# Building a nanobody interface on bacterial ribonuclease 3

The difficulty with this site is that it is two surfaces in one. Patches of leucine, proline and alanine sit among arginines, lysines and glutamates, so a side chain that suits one spot may be stranded a few ångströms away. The target is bacterial ribonuclease 3, an enzyme that cuts double-stranded RNA, and the binder is a nanobody. The structures and the outcomes below were all computed, and no experiment has yet checked any of them.

Target sequence: MEEAFSQRLGLRWNNRGLLRQALVHSSYANEHPEVRPSNERLEFLGDAFLDFVVAEELFRRCPDLSEGDLTALRSAVVEGKALARIALSLGVHQALLLGKGEEATGGRERSSTLAGAFEALVGAVLLDQGYQQAREFVLRTLGPLLEQVVAQGVPKDPKSLLQERVQGEGKGLPEYRTREVEGEGHGHLFLAEVWVEGKLVGQGWGPRKSLAEREAARQALERLYPDRPEKGLQ

Starting nanobody: QVQLQESGGGLVQAGGSLRLSCAGSGRTSSIFKMAWFRQAPGKEREFVSSIVWRGGFTVYRDSVKGRFTIARDNAANAVYLQMNSLKPEDTAVYYCAAELWTSDSYYWGQGTQVTVSS

The predicted pose of the binder on its target:
Amino acid sequence: MEEAFSQRLGLRWNNRGLLRQALVHSSYANEHPEVRPSNERLEFLGDAFLDFVVAEELFRRCPDLSEGDLTALRSAVVEGKALARIALSLGVHQALLLGKGEEATGGRERSSTLAGAFEALVGAVLLDQGYQQAREFVLRTLGPLLEQVVAQGVPKDPKSLLQERVQGEGKGLPEYRTREVEGEGHGHLFLAEVWVEGKLVGQGWGPRKSLAEREAARQALERLYPDRPEKGLQ
Amino acid sequence: QVQLQESGGGLVQAGGSLRLSCAGSGRTSSIFKMAWFRQAPGKEREFVSSIVWRGGFTVYRDSVKGRFTIARDNAANAVYLQMNSLKPEDTAVYYCAAELWTSDSYYWGQGTQVTVSS
Repeated sequence: MEEAFSQRLGLRWNNRGLLRQALVHSSYANEHPEVRPSNERLEFLGDAFLDFVVAEELFRRCPDLSEGDLTALRSAVVEGKALARIALSLGVHQALLLGKGEEATGGRERSSTLAGAFEALVGAVLLDQGYQQAREFVLRTLGPLLEQVVAQGVPKDPKSLLQERVQGEGKGLPEYRTREVEGEGHGHLFLAEVWVEGKLVGQGWGPRKSLAEREAARQALERLYPDRPEKGLQ
Repeated sequence: QVQLQESGGGLVQAGGSLRLSCAGSGRTSSIFKMAWFRQAPGKEREFVSSIVWRGGFTVYRDSVKGRFTIARDNAANAVYLQMNSLKPEDTAVYYCAAELWTSDSYYWGQGTQVTVSS
């Protein structure tokens, strides 16, 4: 498992102890004192490095964006859920060491846990292989995410846009009705409906209430305003 | 954005097999995960299976484990659901869904009907 995971990362480790430390969640370290320290200090280091590399890349690629816009794009790239998706794609969820309680409560699927482990991995690569190799690792692993963020531009909230357009027509505020339905594994799935003036105008499903509501709003925008597409809708 | 088109549904006898396909088009590089959901008449839509696009890691609903297999074809931008040992309770409209890297949106296909007769 460790060798397959290392090969998936595309890395040759000088100190495999750093790789192992990056995979030790605090819950596991609490149960197994001999494997301390946990990945928390590596996460701290990796978080800072990741922020810098992403900021530098966005600065270079988007010379016409304001500081505020650059900050918004960086936030979208380093968002916990986005980093958790990167971690899942690398197989971090299968390699991560969790305590029994943390495992039982779905810790292996939890976004904050997976994002933290990815950041810890970045910190470990930085310490093991230096700035240049760690930078290349970050840019390679974040590639699809970074390309999507740059192509979409500054994120626009479809709920806010729907409200703006509906109110611009003199109609009442959109109303969201959201409930939980069966999801994937320990994850949640929510169904949201958006209603305008008593009519159902959109539906959406997502792993959180807010995400399902954003999808419902996106669908409503497509149904109600098909001639006014908006670039960057989430 | 991303558009999804399902195919392969139909009528099959209990114990039989079907293979569903979902082809993605548009900005498919944005796809993080592909999934199948299903919805029987009068019931809520429920998760069936998923596959992480770049890593190939899969998840299955307990009731389909061992009977259903999800697989991807990255060159075709497609995902497949092989459904074996089908049961009448598998009867539903099957929906393909895509989860993107940064967007909180799920993109859904139109659905394909699967009917399993006893």

Numbers simply count along each chain as shown, not by an antibody numbering scheme. In the starting model, CDR2 and CDR1 lay over target residues R8, R85, L88, S89 and H93. CDR3 ran past R85, P144, L145 and Q148 towards L211 and P207. Framework residues covered a separate edge, where binder E44 paired with target R179 and binder R61 with target E182. Each step below changed the working design, meaning the best one so far.

## CDR2 over R8, S89 and P144

The opening step was R54L+F57W, both in CDR2. R54 had rested on target P144, using the greasy part of its chain while its charge had no partner. F57 had packed against R8, G91, H93 and Q94. The pair appeared beneficial to binding in the model, so both changes were carried forward. L54 stayed on P144. W57 kept all of F57's neighbours, added S89, and its side chain hydrogen-bonded to the backbone of L88 and S89. A likely reason is that tryptophan offers both a broad aromatic face and a polar N–H, where phenylalanine has only the face. The two changes came together, though, so their shares can't be separated.

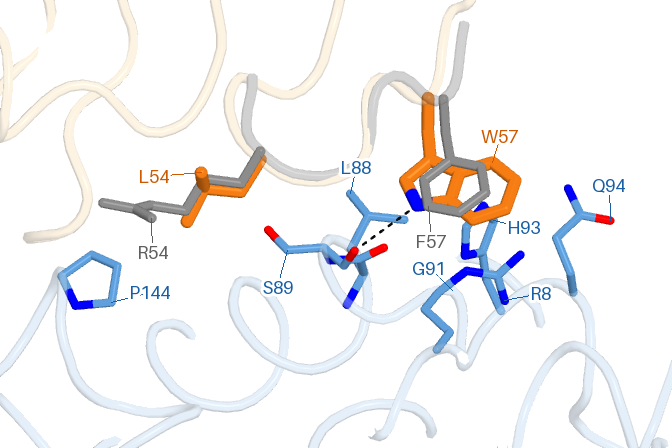
R54L and F57W near target residues R8, L88, S89, G91, H93, Q94 and P144, with the old side chains in gray, the new ones in orange and the target in blue. Throughout, dashed lines are the polar contacts of just the one model drawn; some don't hold up in repeat predictions, and the text doesn't count them.

## CDR3 and its neighbor in CDR2

The next step, V52L+S103R, touched two loops. V52 in CDR2 had packed on L88 and S89. S103 in CDR3 had hydrogen-bonded to E79 through its side chain and to R214 through its backbone. For V52L+S103R, predicted binding deteriorated relative to the working design, and neither change was kept. L52 held L88 but lost S89. R103 gained a salt bridge with E215 and a backbone hydrogen bond to R85, yet it also sat close to R218, another positive charge. That repulsion may have offset the new salt bridge, although V52L could have contributed to the loss as well.

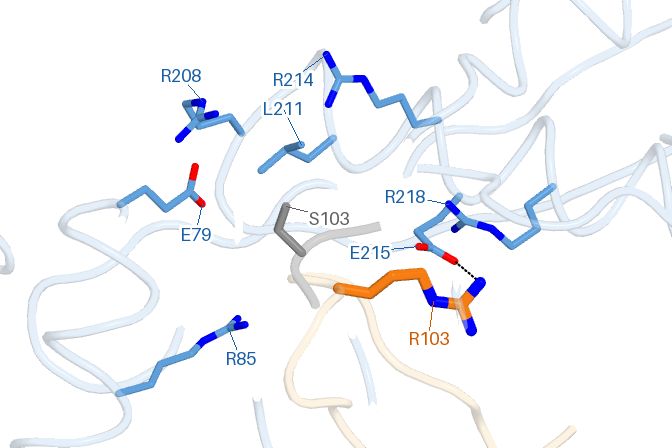
S103R near target residues E79, R85, R208, L211, R214, E215 and R218.

W101L+Y106W then swapped two aromatic positions within CDR3. W101 had packed on R85, I86 and P144, with its backbone hydrogen-bonded to R85. Y106 had packed on G206, P207 and L211. For the nanobody in complex with the enzyme, this was predicted to be an affinity-reducing change, and the working design stood. L101 kept the backbone hydrogen bond and packed on P144 and L145, but lost its packing on R85 and I86. W106 had no steady contact with the target at all. The plausible reading is lost aromatic surface at 101 and lost packing at 106, in proportions this step can't reveal.

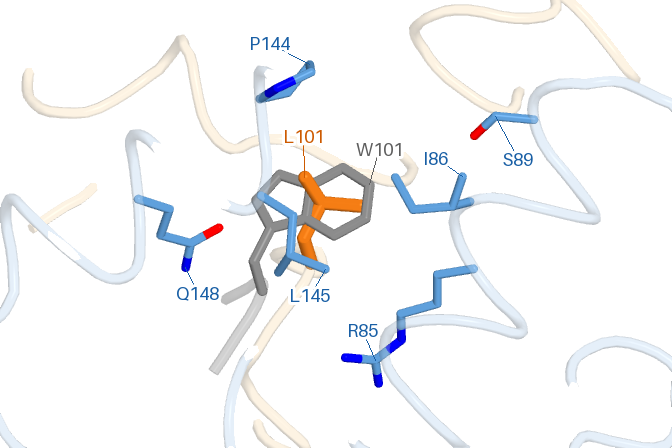
W101L near target residues R85, I86, S89, P144, L145 and Q148.

## CDR2 and CDR1 around L88

L54R+W57R put two arginines into CDR2. L54 had been resting on P144, while W57 covered R8, S89, G91, H93 and Q94 and hydrogen-bonded to the backbone of L88 and S89. Relative to the working design, this variant probably binds far worse, according to the prediction, and it was dropped. The model could not place the complex reliably, so there are no new contacts to read. Arginine at 54 had been present in the starting design, which makes it hard to blame alone. At 57, a positive charge facing target R8 in place of an aromatic ring is a reasonable suspect.

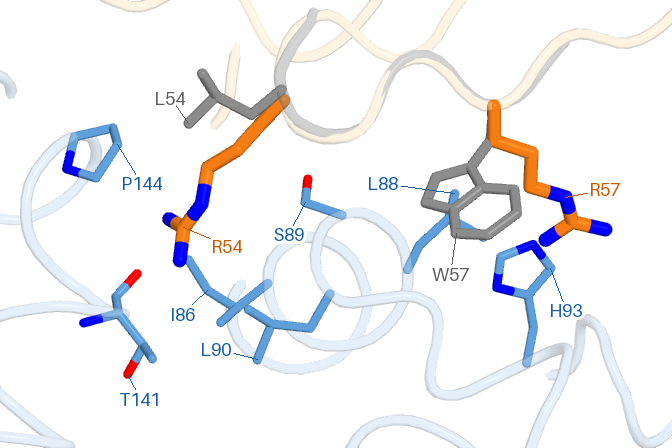
L54R and W57R laid onto the earlier design's pose, near target residues I86, L88, S89, L90, H93, T141 and P144.

F32Y+L54F came next, joining CDR1 to CDR2. F32 had packed on R85 and L88, and L54 on P144. The complex bearing these changes was predicted to be much looser than with the working design, which remained in place. Again the model gave no trustworthy placement. Tyrosine differs from phenylalanine only by a hydroxyl, and phenylalanine is simply a bulkier greasy group than leucine, so the contacts do not explain so large a drop.

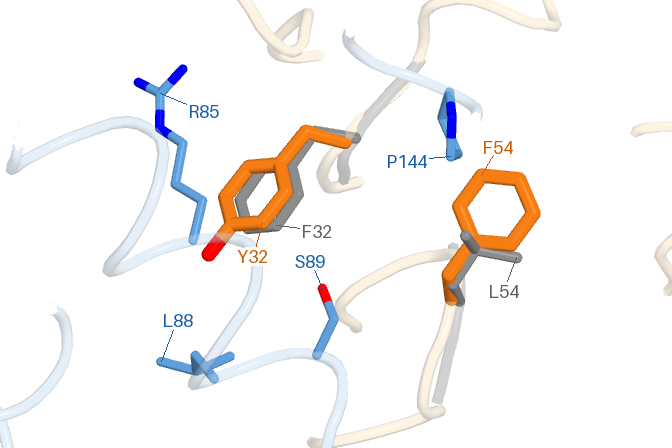
F32Y and L54F near target residues R85, L88, S89 and P144.

F32T+S105H returned to the same CDR1 position and added a change in CDR3. F32 was still packed on R85 and L88, while S105 made only slight contact with L211 and R218. The pair appeared strongly detrimental to binding in the prediction, and neither change was adopted. No dependable pose came out of it. Threonine is smaller and more polar than phenylalanine and has no ring to lay over L88, which may be part of the story, but S105H was not tested apart from it.

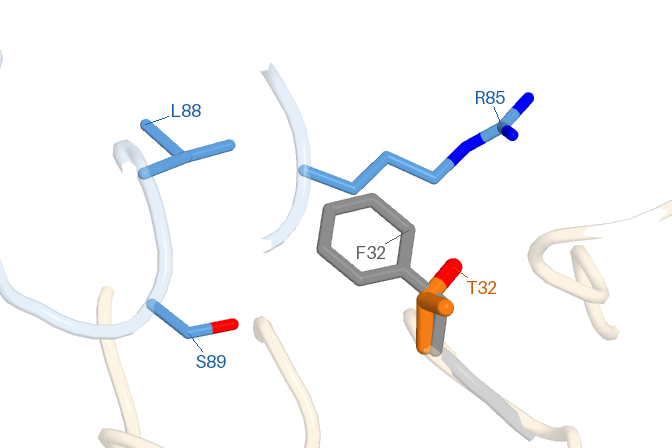
F32T laid onto the earlier design's pose, near target residues R85, L88 and S89.

## Along CDR3, from L100 to Y106

L100G was a single change. L100 had only grazed R85 and Q148. For L100G, predicted binding improved relative to the working design, and the glycine was carried forward. G100 grazed the same two residues. Elsewhere, F47 gained a backbone hydrogen bond to E182 and packing on G187, while W57 lost its hydrogen bond to the backbone of S89. The local contacts do not account for the gain. All they suggest is that leucine's bulk was doing little useful work there.

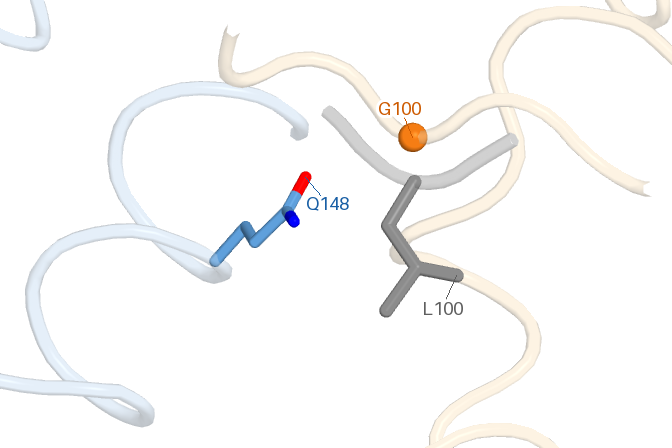
L100G near target residue Q148.

V59T+W101L+Y106M followed. V59 in CDR2 had packed on H186. W101 had packed on R85, I86, S89, P144 and L145, with backbone hydrogen bonds to R85 and Q148. Y106 had packed on P207. For the nanobody in complex with the enzyme, this was predicted to be a strongly affinity-reducing change, so none of the three was kept. T59 had no steady contact, and L101 was left with P144, L145 and the backbone bond to R85. M106 still packed on P207. The shrunken footprint at 101 fits the poor result, as it did when W101L was paired with Y106W, but both times it had company.

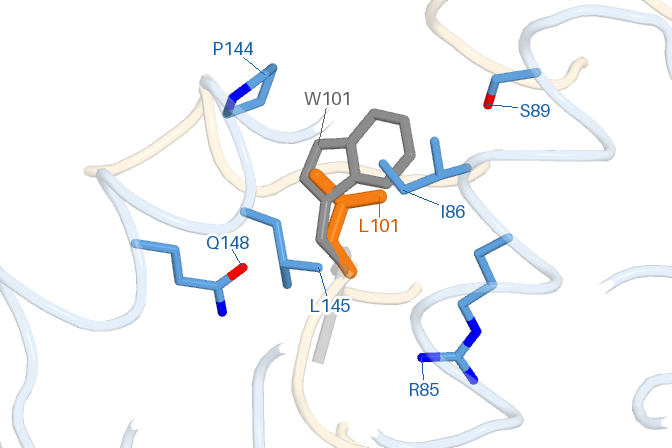
W101L near target residues R85, I86, S89, P144, L145 and Q148.

T102I+S103W+D104N rewrote three consecutive CDR3 residues. T102 had packed on Q148 and hydrogen-bonded to it through both side chain and backbone. S103 had reached E79 and R85 with its side chain and R208 with its backbone. D104 had made only slight contact with Q152, P155, L211 and R214. This variant probably binds better than the working design, by the model's estimate, and all three changes were carried forward. I102 packed on L145 and Q148. W103 packed on L73, A76, V149, G153, V154, P155 and Q234, with a backbone hydrogen bond to R214. N104 hydrogen-bonded to R208 and packed on L211. The likeliest contributor is W103, whose large aromatic side chain covered a mostly apolar patch that serine had left alone, but the three were never separated.

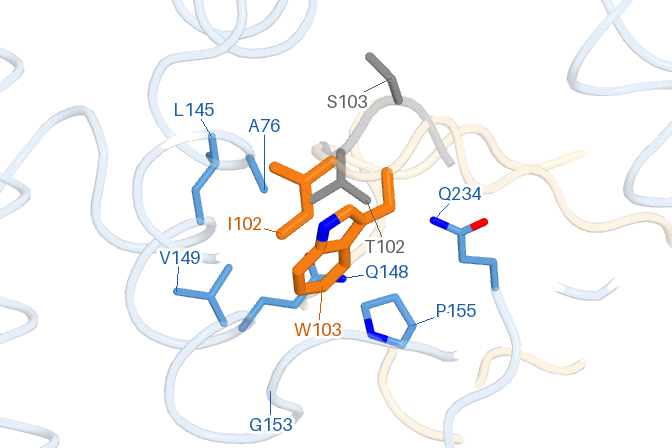
T102I and S103W near target residues A76, L145, Q148, V149, G153, P155 and Q234.

Y106D tested one position by itself. Y106 had packed on P207 and L211. The complex bearing Y106D was predicted to be looser than with the working design, and the tyrosine stayed. D106 only skimmed G206, P207, L211 and E215. A small, negatively charged side chain is a poor match for proline and leucine, which probably explains the loss.

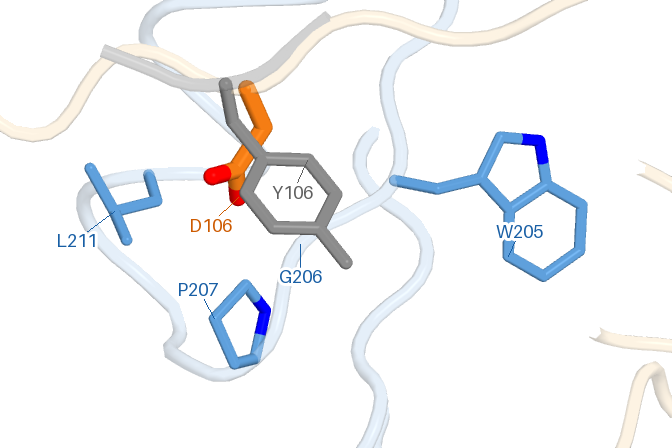
Y106D near target residues W205, G206, P207 and L211.

## Across the three loops

V52I was another single change, in CDR2. V52 had packed on L88 and S89. V52I appeared inconsequential for binding in the prediction, so the working design kept its valine. I52 packed on the same two residues, as might be expected when one branched, greasy side chain replaces another only slightly smaller.

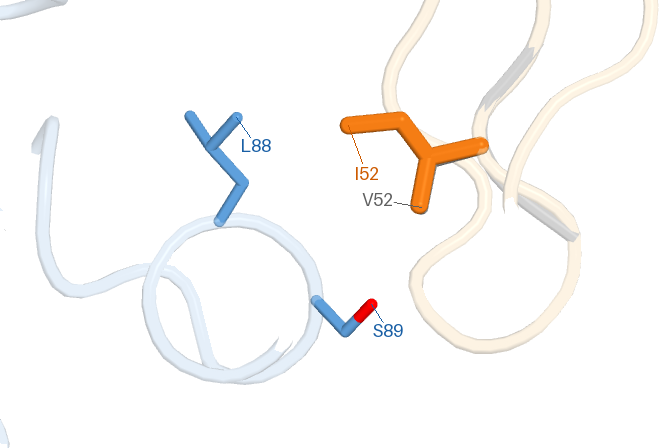
V52I near target residues L88 and S89.

F32I+W103E changed CDR1 and CDR3 together. F32 had packed on R85 and L88, and W103 on the patch running from L73 and A76 to P155 and Q234. For F32I+W103E, predicted binding deteriorated sharply relative to the working design, and both changes were discarded. No reliable pose emerged. Glutamate would set a charge against a largely apolar patch, a likely problem, though losing the ring at 32 may matter too.

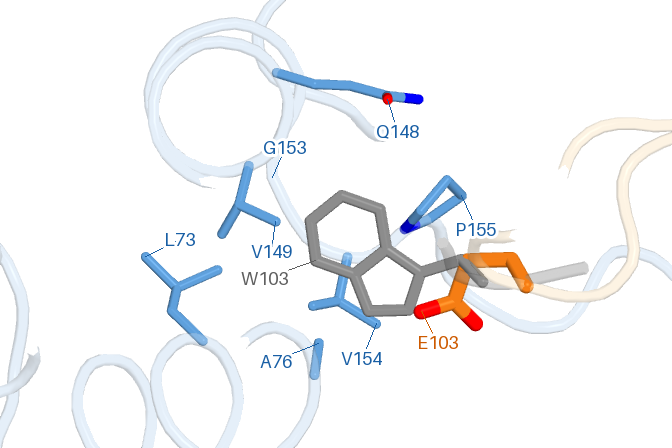
W103E near target residues L73, A76, Q148, V149, G153, V154 and P155.

G55T+I102P+N104D came next. G55 in CDR2 had barely met S89, I102 had packed on L145 and Q148, and N104 had hydrogen-bonded to R208 and packed on L211. For the nanobody in complex with the enzyme, this was predicted to be an affinity-reducing change, and the working design was unchanged. T55 packed on L88, P102 on L145 and V149, and D104 formed salt bridges with K81 and R208. Meanwhile R27 lost Q152, S30 lost Q148 and V52 lost S89. Extra salt bridges evidently did not rescue the variant. The contacts don't show which change did the harm.

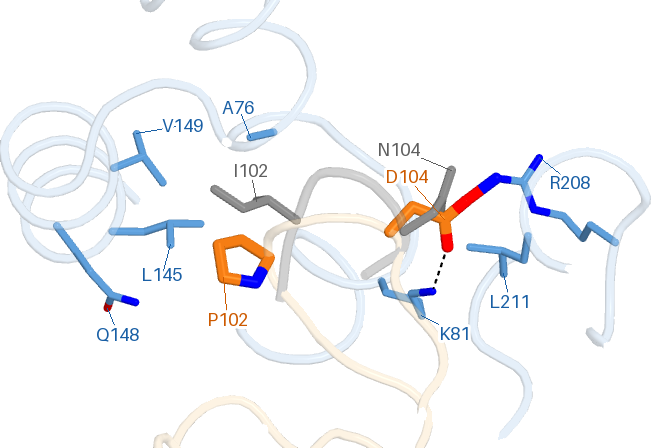
I102P and N104D near target residues A76, K81, L145, Q148, V149, R208 and L211.

R27L+E99W+N104F replaced a charged residue in CDR1 and two polar ones in CDR3. R27 had packed on Q152, E99 had formed a salt bridge with R85, and N104 had hydrogen-bonded to R208 while packing on L211. This variant probably binds far worse than the working design, on the model's reckoning, and was not adopted. L27 had no steady contact, W99 packed on P207, and F104 packed on P155 and R214. Losing the polar partners of R85 and R208 is a sensible explanation, with the blame shared among three changes.

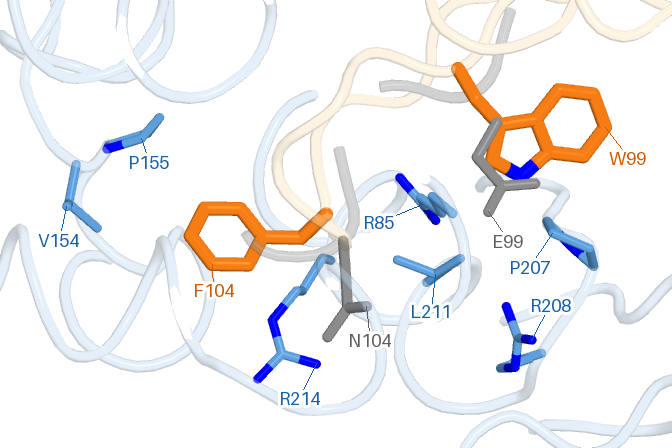
E99W and N104F near target residues R85, V154, P155, P207, R208, L211 and R214.

## The resulting interface

The best design therefore carried R54L, F57W, L100G, T102I, S103W and D104N, and it was predicted to bind far better than the starting nanobody.

Final nanobody: QVQLQESGGGLVQAGGSLRLSCAGSGRTSSIFKMAWFRQAPGKEREFVSSIVWLGGWTVYRDSVKGRFTIARDNAANAVYLQMNSLKPEDTAVYYCAAEGWIWNSYYWGQGTQVTVSS

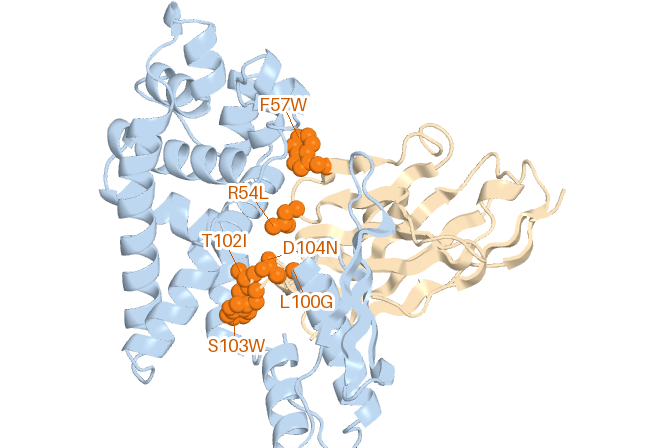
The whole final complex, with the target in pale blue, the binder in pale orange and the side chains that differ from the start shown as orange spheres.

## What this target wants from a binder

The predictions favor large aromatic side chains at a few anchor points. Tryptophan at 57 suits the surface around R8, S89 and H93, and tryptophan at 103 suits the patch from L73 to P155. Tryptophan at 101 is worth keeping over R85, I86 and P144, since leucine accompanied a loss both times. Phenylalanine at 32 looks similarly valuable beside L88, but every replacement there was tested with a second change. Tyrosine at 106 has firmer support against P207, because aspartate alone was predicted to weaken binding.

Smaller positions want restraint. Valine or isoleucine serves equally well at 52, and glycine is preferred to leucine at 100. Leucine at 54 and isoleucine at 102 belong to the best design, though neither was isolated.

Polar groups seem to pay where they have a partner: E99 with target R85, and N104 with target R208. The predictions advise against charge on the apolar patch under 103, against arginine at 57 near R8, and against counting salt bridges as proof of a better interface. The framework contacts, such as E44 with R179 and R61 with E182, were never varied, so keeping them is a cautious default, not a tested lesson.